The target was phosphoserine phosphatase from unclassified Theionarchaea.

Target sequence: MYVECTMKVVVFDMDGTLITESSWELLHCFFQANPEKVRKNRQQYFSKAIDYETWMENDISLWNSPALDDVRKGLSHFTLEPYADFVVDHLKTHGVIPCIVSSGIDILAGMVGGKLGIDEPFIFANKFTVVDGTLKGICRVEPYKKDAIVRQLSQQLSVPLNEFAAVGDAAPDVSLFRAVGLKLAYNPKDNLIVEAADSVLQDLRELLEFCG

Starting binder sequence: SDEEMREILRAHLEVLEREIEEGRLDDDDREMAEKFVRMFQYGFDEMSDDEKQKFWREFFQFFDDLGLFDKSPHR

The two are predicted to dock like this:
């Protein structure tokens, strides 16, 4: 017996969904960022004193002129969630396109995508780049506006939104759910994501009951 | 947008509700926290745009004063 998958695309959040860690927390730990200043930057974003790109740049400034190679080193010891690689491989072999949409860091998303076999055009995260020898952040994905990326994907792939599934773990992923036909909460961190979901997954393999 | 604002506020109010439930706030802070929760639950959708922006600023200032951004939802 086999299950026909009706979804064409599965969009995954990264932090807390495909990997156990948060990309920003990994780097704050690696560079030993002052926790009080990390908290102040977060407060400034939510008070609307700064935008997300500025929040990213202010956090980078806490890392004492980091070299790009040190950023890569700080991100290199991530842990995949159980069965993430199996699930992504299964989706691919059944013609379903796996994607990452993350408010995290593109360097980590690239490493995770590479390890899982998610193609580079389907990886969306905030860009770290070097300008005049200085590490800079370019905002591509705001944490509460992930629906914009999914709508872009739908147009680019010519796949209607109701043929998209999304997997996320926390309140920012409600924005991801707004754009898709199937909303799956994995290892949920708050009541909001549970309330927004069509189903709660205890194991990523349960995704395959819908898409595999 | 109002939808985005509502989602962000709900996420942070959930953190604050846990502080109330677990008894980690002194009497004055608990009273203020309960007021923010009630204003959101019963009045936020009927606020003008200016009132919503004021609610937003006051809530996040209070949230910060309590040191709760260490417990904020995932980025």
């Amino acid at each position: 017996m086999y299950v026909e998958c009706t979804m064409k695309v599965v969009v995954f959040d990264m932090d807390g969904t495909l990997i156990t860690e948060s990309s920003w927390e990994l780097l704050h730990c690696f560079f030993q960022a002052n926790p009080e200043k990390v908290r102040k930057n977060r407060q400034q974003y939510f008070s609307k004193a700064i935008d997300y790109e500025t929040w990213m740049e202010n956090d980078i400034s806490l890392w004492n002129s980091p070299a790009l190679d040190d950023v890569r080193k700080g991100l290199s010891h991530f842990t995949l969630e159980p069965y993430a690689d199996f699930v992504v491989d299964h989706l691919k072999t059944h013609g379903v396109i796996p994607c990452i949409v993350s408010s995290g860091i593109d360097i980590l998303a690239g490493m995770v995508g590479g390890k899982l076999g998610i193609d580079e055009p389907f990886i969306f995260a905030n860009k770290f780049t070097v300008v005049d020898g200085t590490l800079k952040g370019i905002c591509r994905v705001e944490p509460y506006k992930k629906d914009a990326i999914v709508r872009q994907l739908s147009q680019q792939l010519s796949v209607p939104l109701n043929e998209f599934a999304a997997v996320g773990d926390a309140a920012p992923d409600v924005s991801l759910f707004r754009a898709v036909g199937l909303k799956l909460a994995y290892n949920p961190k708050d009541n909001l994501i549970v309330e927004a979901a069509d189903s709660v997954l205890q194991d990523l393999r349960e995704l395959l009951e819908f898409c595999g | 947008s109002d939808e985005e604002m509502r989602e962000i506020l709900r996420a942070h109010l959930e953190v604050l509700e846990r502080e109330i439930e677990e008894g980690r706030l002194d009497d004055d802070d608990r009273e203020m926290a309960e007021k923010f929760v009630r204003m959101f639950q019963y009045g936020f959708d009927e606020m003008s745009d200016d009132e919503k922006q004021k609610f937003w600023r006051e809530f996040f200032q209070f949230f910060d004063d309590l040191g709760l951004f260490d417990k904020s939802p995932h980025r």

All structures and effects on binding described here were predicted by computation, and none was measured experimentally.

## Variant 1

The starting binder served as the first template, and introducing E3R, F69Y, D70R and R75E was computed to be unfavorable. No reliable binding pose emerged. In the template, binder Glu3 in helix 1 formed a salt bridge with target Arg178, and binder Arg75, at the end of the C-terminal loop, formed one with target Asp59. Reversing these charges plausibly turned attraction into repulsion. The substitutions were discarded.

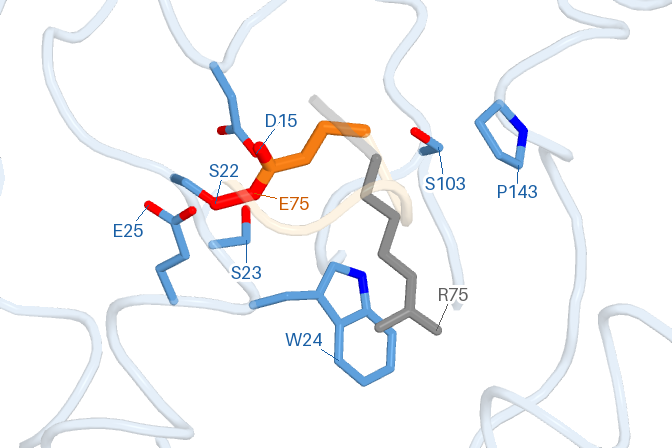
R75E near target Asp15, Trp24 and Ser103, with the old side chain in gray, the new one in orange and target residues in blue. Here and below, any dashes link polar atoms that lie close in one sampled model; some don't hold up in repeat predictions, and the text doesn't count them.

## Variant 2

H12Y and F69L together were computed to be strongly unfavorable and were not kept. Binder His12 in helix 1 and Phe69 in the terminal loop had both rested against target Phe46, with Phe69 also reaching target Arg39, Arg42 and Gln43. Packing around the target's aromatic ring may have suffered, but the variant's position was too uncertain to tell.

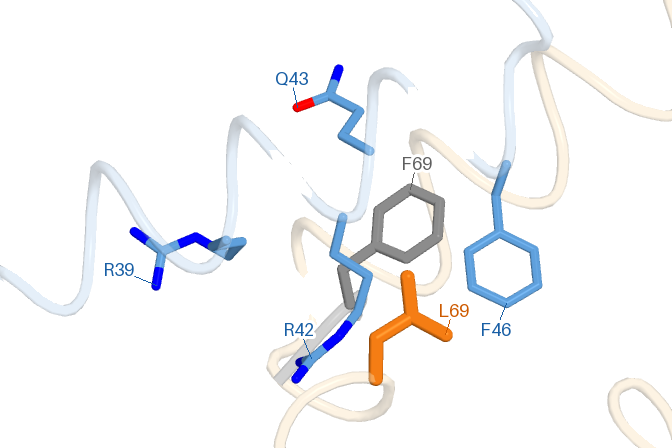
F69L beside target Arg39, Arg42, Gln43 and Phe46.

## Variant 3

The combination of R10K, A11R, S48D and W56F was computed to be strongly unfavorable, and the template stayed unchanged. Binder Arg10 had paired with target Glu195, while binder Trp56 in helix 3 had hydrogen-bonded to the backbone of target Phe46. A phenylalanine side chain cannot donate such a bond, and arginine needs much more room than binder Ala11. With no dependable pose, these explanations remained tentative.

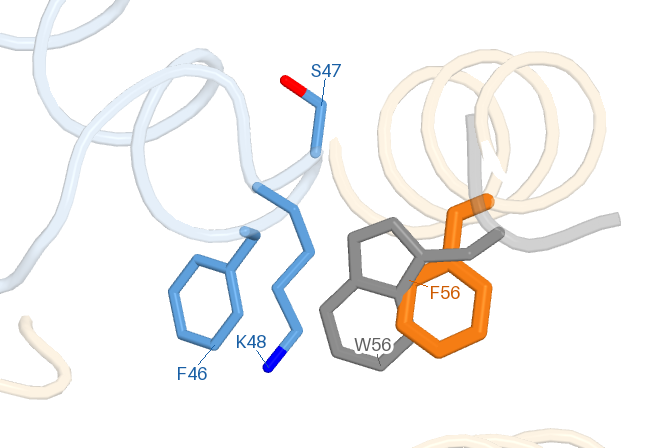
W56F next to target Phe46, Ser47 and Lys48.

## Variant 4

Introducing E7L and S72V was computed to be strongly favorable. In helix 1, binder Glu7 had touched target Val174 and formed a salt bridge with Arg178. The leucine gave up that bridge and lay against target Tyr144 and Val174, an aromatic and aliphatic surface suited to a nonpolar side chain. In the loop, binder Val72 packed against target Arg42, which serine had only grazed. Either change could have contributed, and both entered the template.

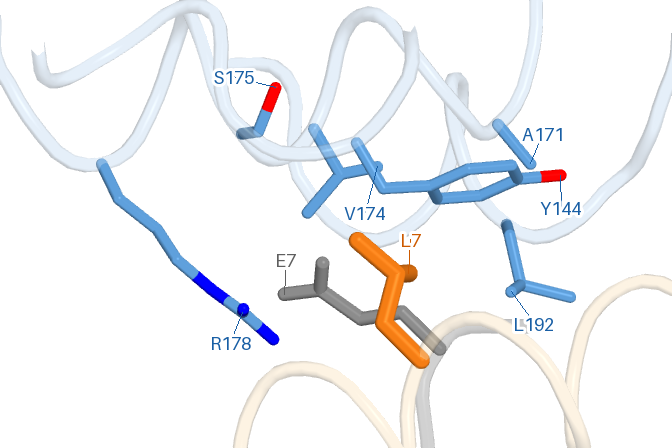
E7L among target Tyr144, Val174 and Arg178.

## Variant 5

A variant carrying E14L, V72W, P73L and H74Y was computed to be strongly unfavorable and was dropped. Binder Glu14 in helix 1 had hydrogen-bonded to the backbone of target Asn191 and Leu192, whereas leucine only touched target Asp190. Binder Tyr74 lay against target Ala170 and Pro172, without the histidine's hydrogen bonds to target Asp15 and Asp169, and binder Leu73 lost contact with target Lys189. The missing polar interactions probably outweighed the new packing.

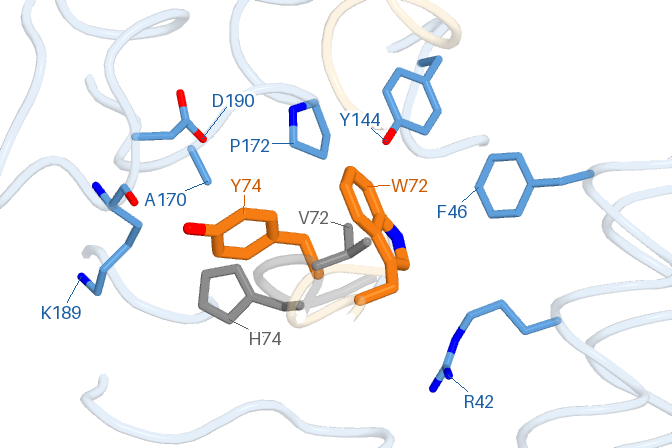
H74Y and V72W with target Arg42, Phe46, Ala170 and Pro172.

## Variant 6

Taken together, E3Y, L7I, Q53Y and F60V were computed to be unfavorable. Binder Tyr3 still touched target Arg178 but, being uncharged, lost the salt bridge. Binder Ile7 kept the leucine's partners and added target Ala171, while binder Val60 in helix 3 met target Phe46 and Ser47. Since nonpolar contacts largely survived, the lost charge pair was one possible cause. The template was retained.

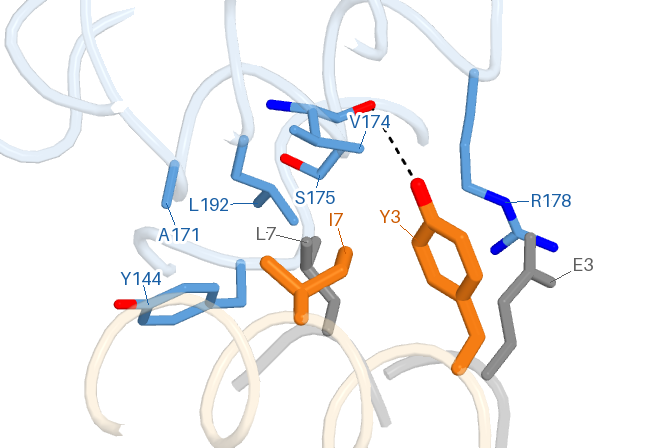
L7I and E3Y near target Tyr144, Ala171, Val174 and Arg178.

## Variant 7

Pairing I8A with R75Y was computed to be strongly unfavorable, so the template stood. Binder Ile8 in helix 1 had spanned target Phe46 and Tyr144, but alanine reached only the latter. Binder Tyr75 lost the arginine's salt bridge to target Asp59 and its packing against Trp24, Tyr52 and Trp55, an aromatic cluster suited to a cation. It instead touched target Pro143 and Pro172 and bonded to Tyr52 through its own backbone, which apparently did not compensate in this setting.

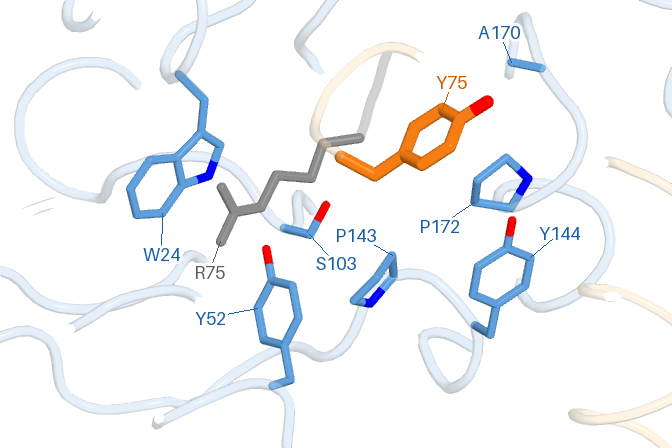
R75Y with target Trp24, Tyr52, Pro143 and Pro172.

## Variant 8

The set E3Q, R10P, D64E and V72M was computed to be unfavorable and was not adopted. Salt bridges from binder positions 3, 10 and 64 to target Arg178, Glu195 and Arg39, respectively, disappeared. The binder also shifted, taking its Leu7 away from target Tyr144 and Val174. Proline lacks a backbone amide hydrogen and may additionally have distorted helix 1.

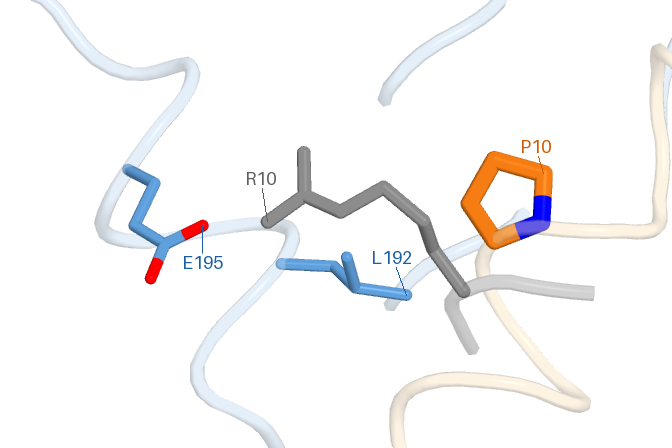
R10P beside target Leu192 and Glu195.

## Variant 9

E3D combined with L7F was computed to be strongly unfavorable. The shorter binder Asp3 no longer reached target Arg178. Binder Phe7 kept target Val174 but exchanged Tyr144 for Ala171 and Leu192, suggesting that the larger ring could not sit where leucine had. Binder Glu14 also came near the like-charged target Glu195. Neither substitution was carried forward.

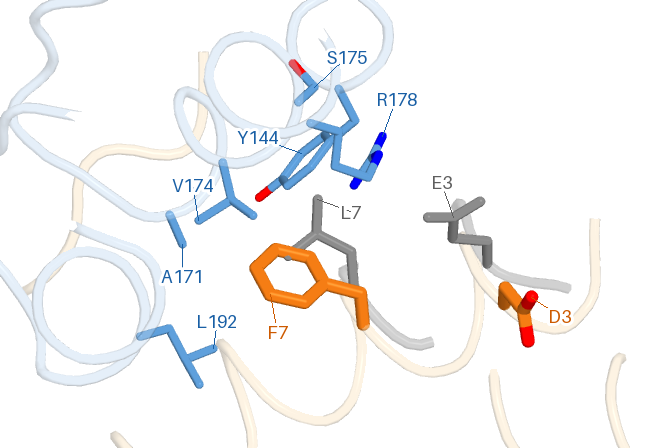
L7F and E3D among target Tyr144, Val174, Arg178 and Leu192.

## Variant 10

The joint effect of L7I, E14R, F60L and V72A was computed to be strongly unfavorable, leaving the template as it was. The variant could not be placed reliably on the target. Although arginine might have complemented target Asp190, it removed the binder carboxylate that had accepted backbone hydrogen bonds from target Asn191 and Leu192. Smaller side chains at binder positions 60 and 72 may also have loosened packing against target Phe46 and Arg42.

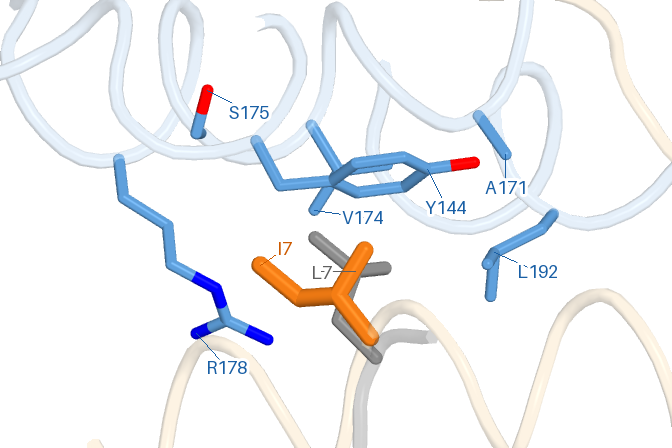
L7I near target Tyr144, Ala171 and Val174.

## Variant 11

W56N and P73H were jointly computed to be favorable. Binder Asn56 preserved the hydrogen bond to the backbone of target Phe46 while shedding the tryptophan's packing against Phe46, Ser47 and Lys48, so a small donor appeared sufficient. Binder His73 lost the proline's contact with target Lys189. These local changes did not explain the gain, although binder Glu4 and Phe60 newly touched target Tyr144 and Ser47, respectively. This variant became the template.

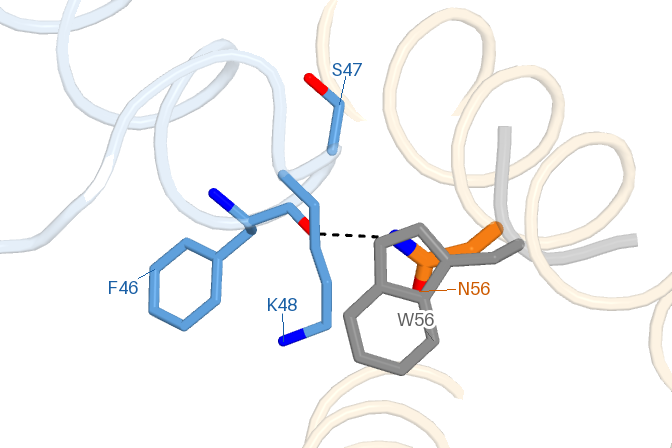
W56N alongside target Phe46, Ser47 and Lys48.

## Variant 12

Adding H12M and Q61M was computed to be strongly unfavorable, and both were discarded. Binder Met12 still lay against target Phe46, while binder Met61 in helix 3 lost a marginal contact with target Gln43. Elsewhere, hydrogen bonds from binder Asn56 to target Phe46 and from binder Arg75 to target Tyr52 vanished. These indirect losses may have outweighed new salt bridges from binder Asp70 to target Arg39 and Arg42.

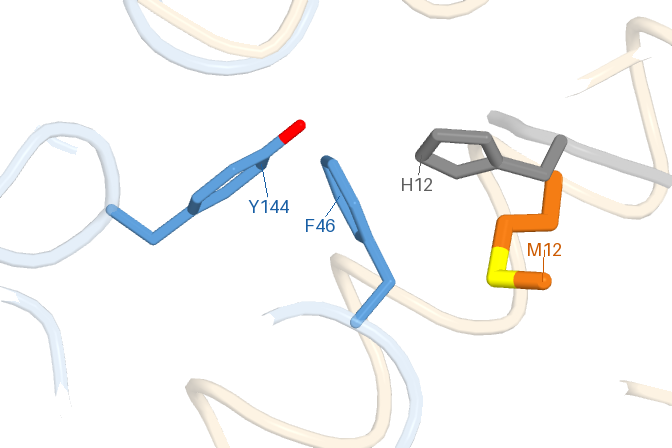
H12M with target Phe46 and Tyr144.

## Variant 13

The pair E3D and N56R was computed to be roughly neutral and did not displace the template. Binder Asp3 only brushed target Arg178, against which glutamate had packed. Binder Arg56 maintained the hydrogen bond to the backbone of target Phe46 and added packing against Ser47 and Lys48, a gain perhaps offset by repulsion from that lysine.

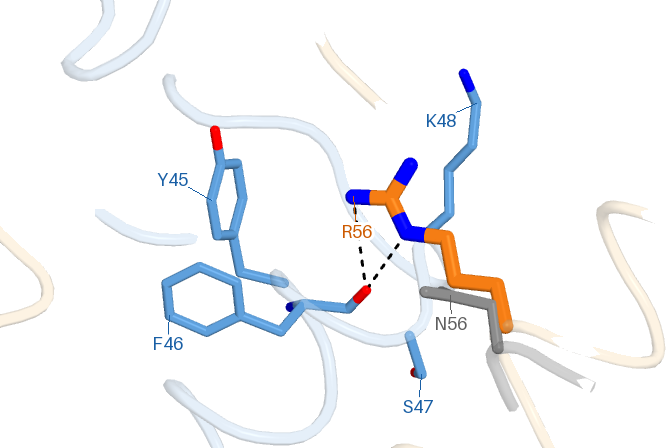
N56R beside target Tyr45, Phe46, Ser47 and Lys48.

## Variant 14

In combination, I8A, F60I, F69L and R75Y were computed to be favorable, and all entered the template. Binder Ala8 now retained both target Phe46 and Tyr144, and binder Ile60 added target Gln43 to the phenylalanine's contacts. Binder Leu69 kept only target Gln43, while binder Tyr75 left the aromatic cluster for target Asp15 and Ser22. Binder Gln61 gained a hydrogen bond to target Gln43, and binder Asp70 a salt bridge to target Arg42. Because I8A with R75Y had been strongly unfavorable in variant 7, their effect seemed to depend on the surrounding residues, possibly through repacking of helix 3.

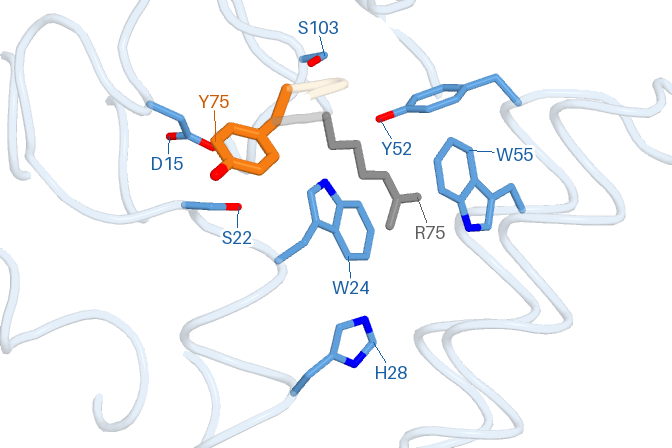
R75Y among target Asp15, Ser22, Trp24, Tyr52 and Trp55.

## Variant 15

A variant with E3L, D64H, L69Q and H73F was computed to be strongly unfavorable and was set aside. Replacing binder Glu3 and Asp64 removed their salt bridges to target Arg178 and Arg39, and binder Phe73 lost the contact that histidine made with target Lys189 in this template. New hydrogen bonds, from binder His64 to target Gln43 and from the backbone of binder Gln69 to target Arg42, apparently could not make up the difference.

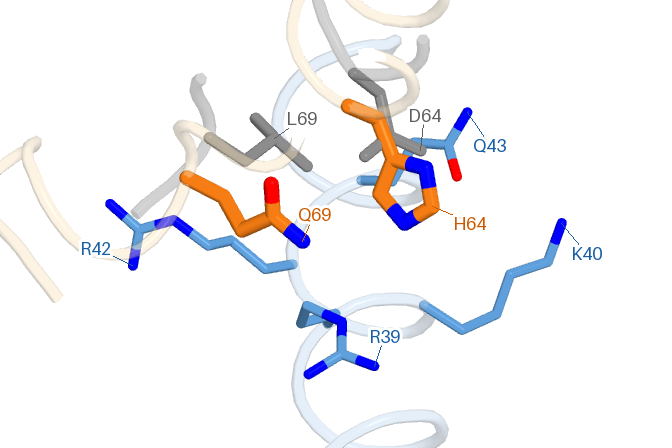
D64H and L69Q near target Arg39, Arg42 and Gln43.

## Variant 16

The net effect of E4W, E14Y, R57Q and H74W was computed to be about neutral. Binder Trp4 in helix 1 added contacts with target Tyr45 and Lys48, and binder Trp74 spread onto target Trp24, Tyr52 and Pro143. However, the salt bridge from binder Glu4 to target Lys145 was lost, as were hydrogen bonds from binder Glu14 and His74 to target Asn191 and Arg42. Broader aromatic packing may have balanced these losses. The template was kept.

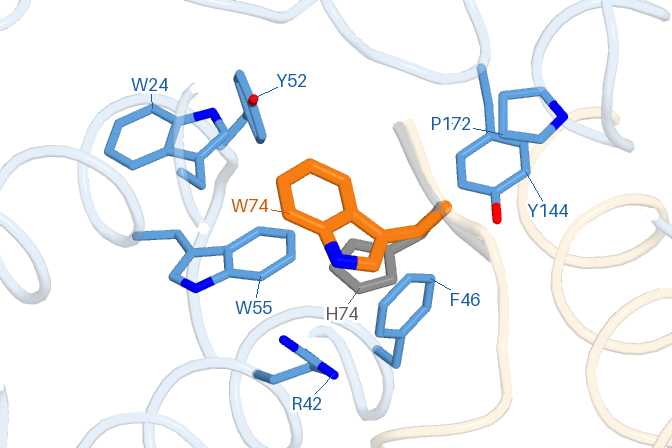
H74W with target Trp24, Arg42, Phe46, Tyr52 and Trp55.

## Variant 17

E14H together with N56V was computed to be unfavorable, and neither was retained. Binder His14 scarcely reached target Asn191, to which glutamate had hydrogen-bonded. Binder Val56 touched target Ser47 and Lys48 but, lacking a side-chain donor, lost the bond to the Phe46 backbone. Either loss could have accounted for the result.

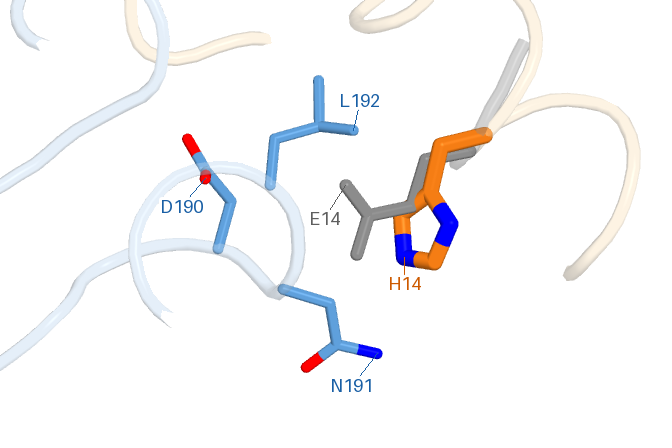
E14H next to target Asp190, Asn191 and Leu192.

## Variant 18

Substitutions Q61L and H74T were computed to be essentially neutral, so the template was unchanged. Binder Leu61 replaced a hydrogen bond to target Gln43 with packing. Binder Thr74 lost target Trp55 but, like histidine, hydrogen-bonded to Arg42 and touched Phe46. Target Arg42 also gained a bond to the backbone of binder Val72 while losing its salt bridge to binder Asp70, exchanges that may have cancelled.

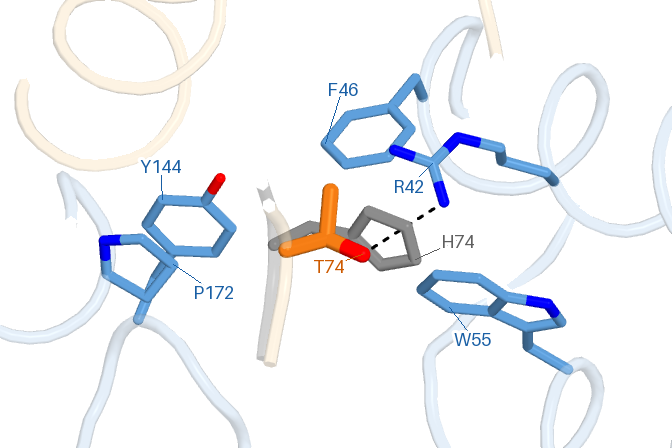
H74T beside target Arg42, Phe46 and Trp55.

## Final design and target preferences

The best design was variant 14, which carried E7L, I8A, W56N, F60I, F69L, S72V, P73H and R75Y. Relative to the starting binder, this set was computed to be strongly favorable, and its interface was predicted with confidence.

Final binder sequence: SDEEMRLALRAHLEVLEREIEEGRLDDDDREMAEKFVRMFQYGFDEMSDDEKQKFNREFIQFFDDLGLLDKVHHY

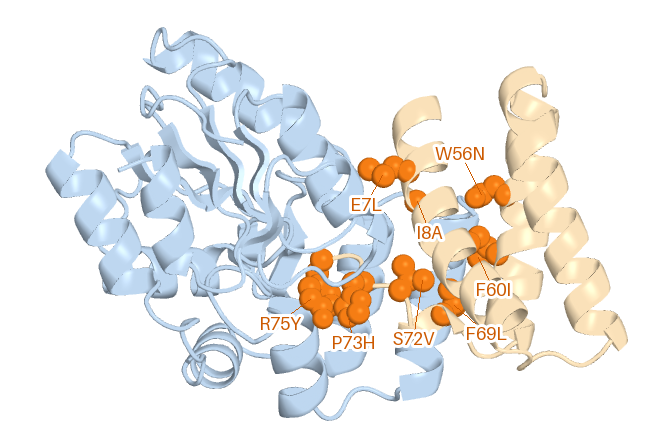
The final complex, with the target in pale blue, the binder in pale orange and side chains differing from the start as orange spheres.

Because substitutions were never tested singly, preferences at individual positions remained inferences. In helix 1, the predictions favored leucine at binder position 7 against target Tyr144 and Val174, a nonpolar residue at position 8 touching both target Phe46 and Tyr144, and histidine at position 12 beside target Phe46. Around this core, they favored binder Glu3, Glu4 and Arg10 opposite target Arg178, Lys145 and Glu195, and a hydrogen-bond acceptor such as binder Glu14 at target Asn191.

In helix 3, the predictions favored a donor at binder position 56 for the backbone of target Phe46, a hydrophobic residue such as isoleucine at position 60, and binder Asp64 opposite target Arg39. The terminal loop depended more on context, but in the final design binder Asp70 and His74 supplied polar partners for target Arg42.

The predictions generally disfavored variants that reversed complementary charges, placed proline within helix 1, put an aromatic ring at binder position 7, replaced binder His12, or gave up salt bridges and hydrogen bonds without well-fitting packing in return.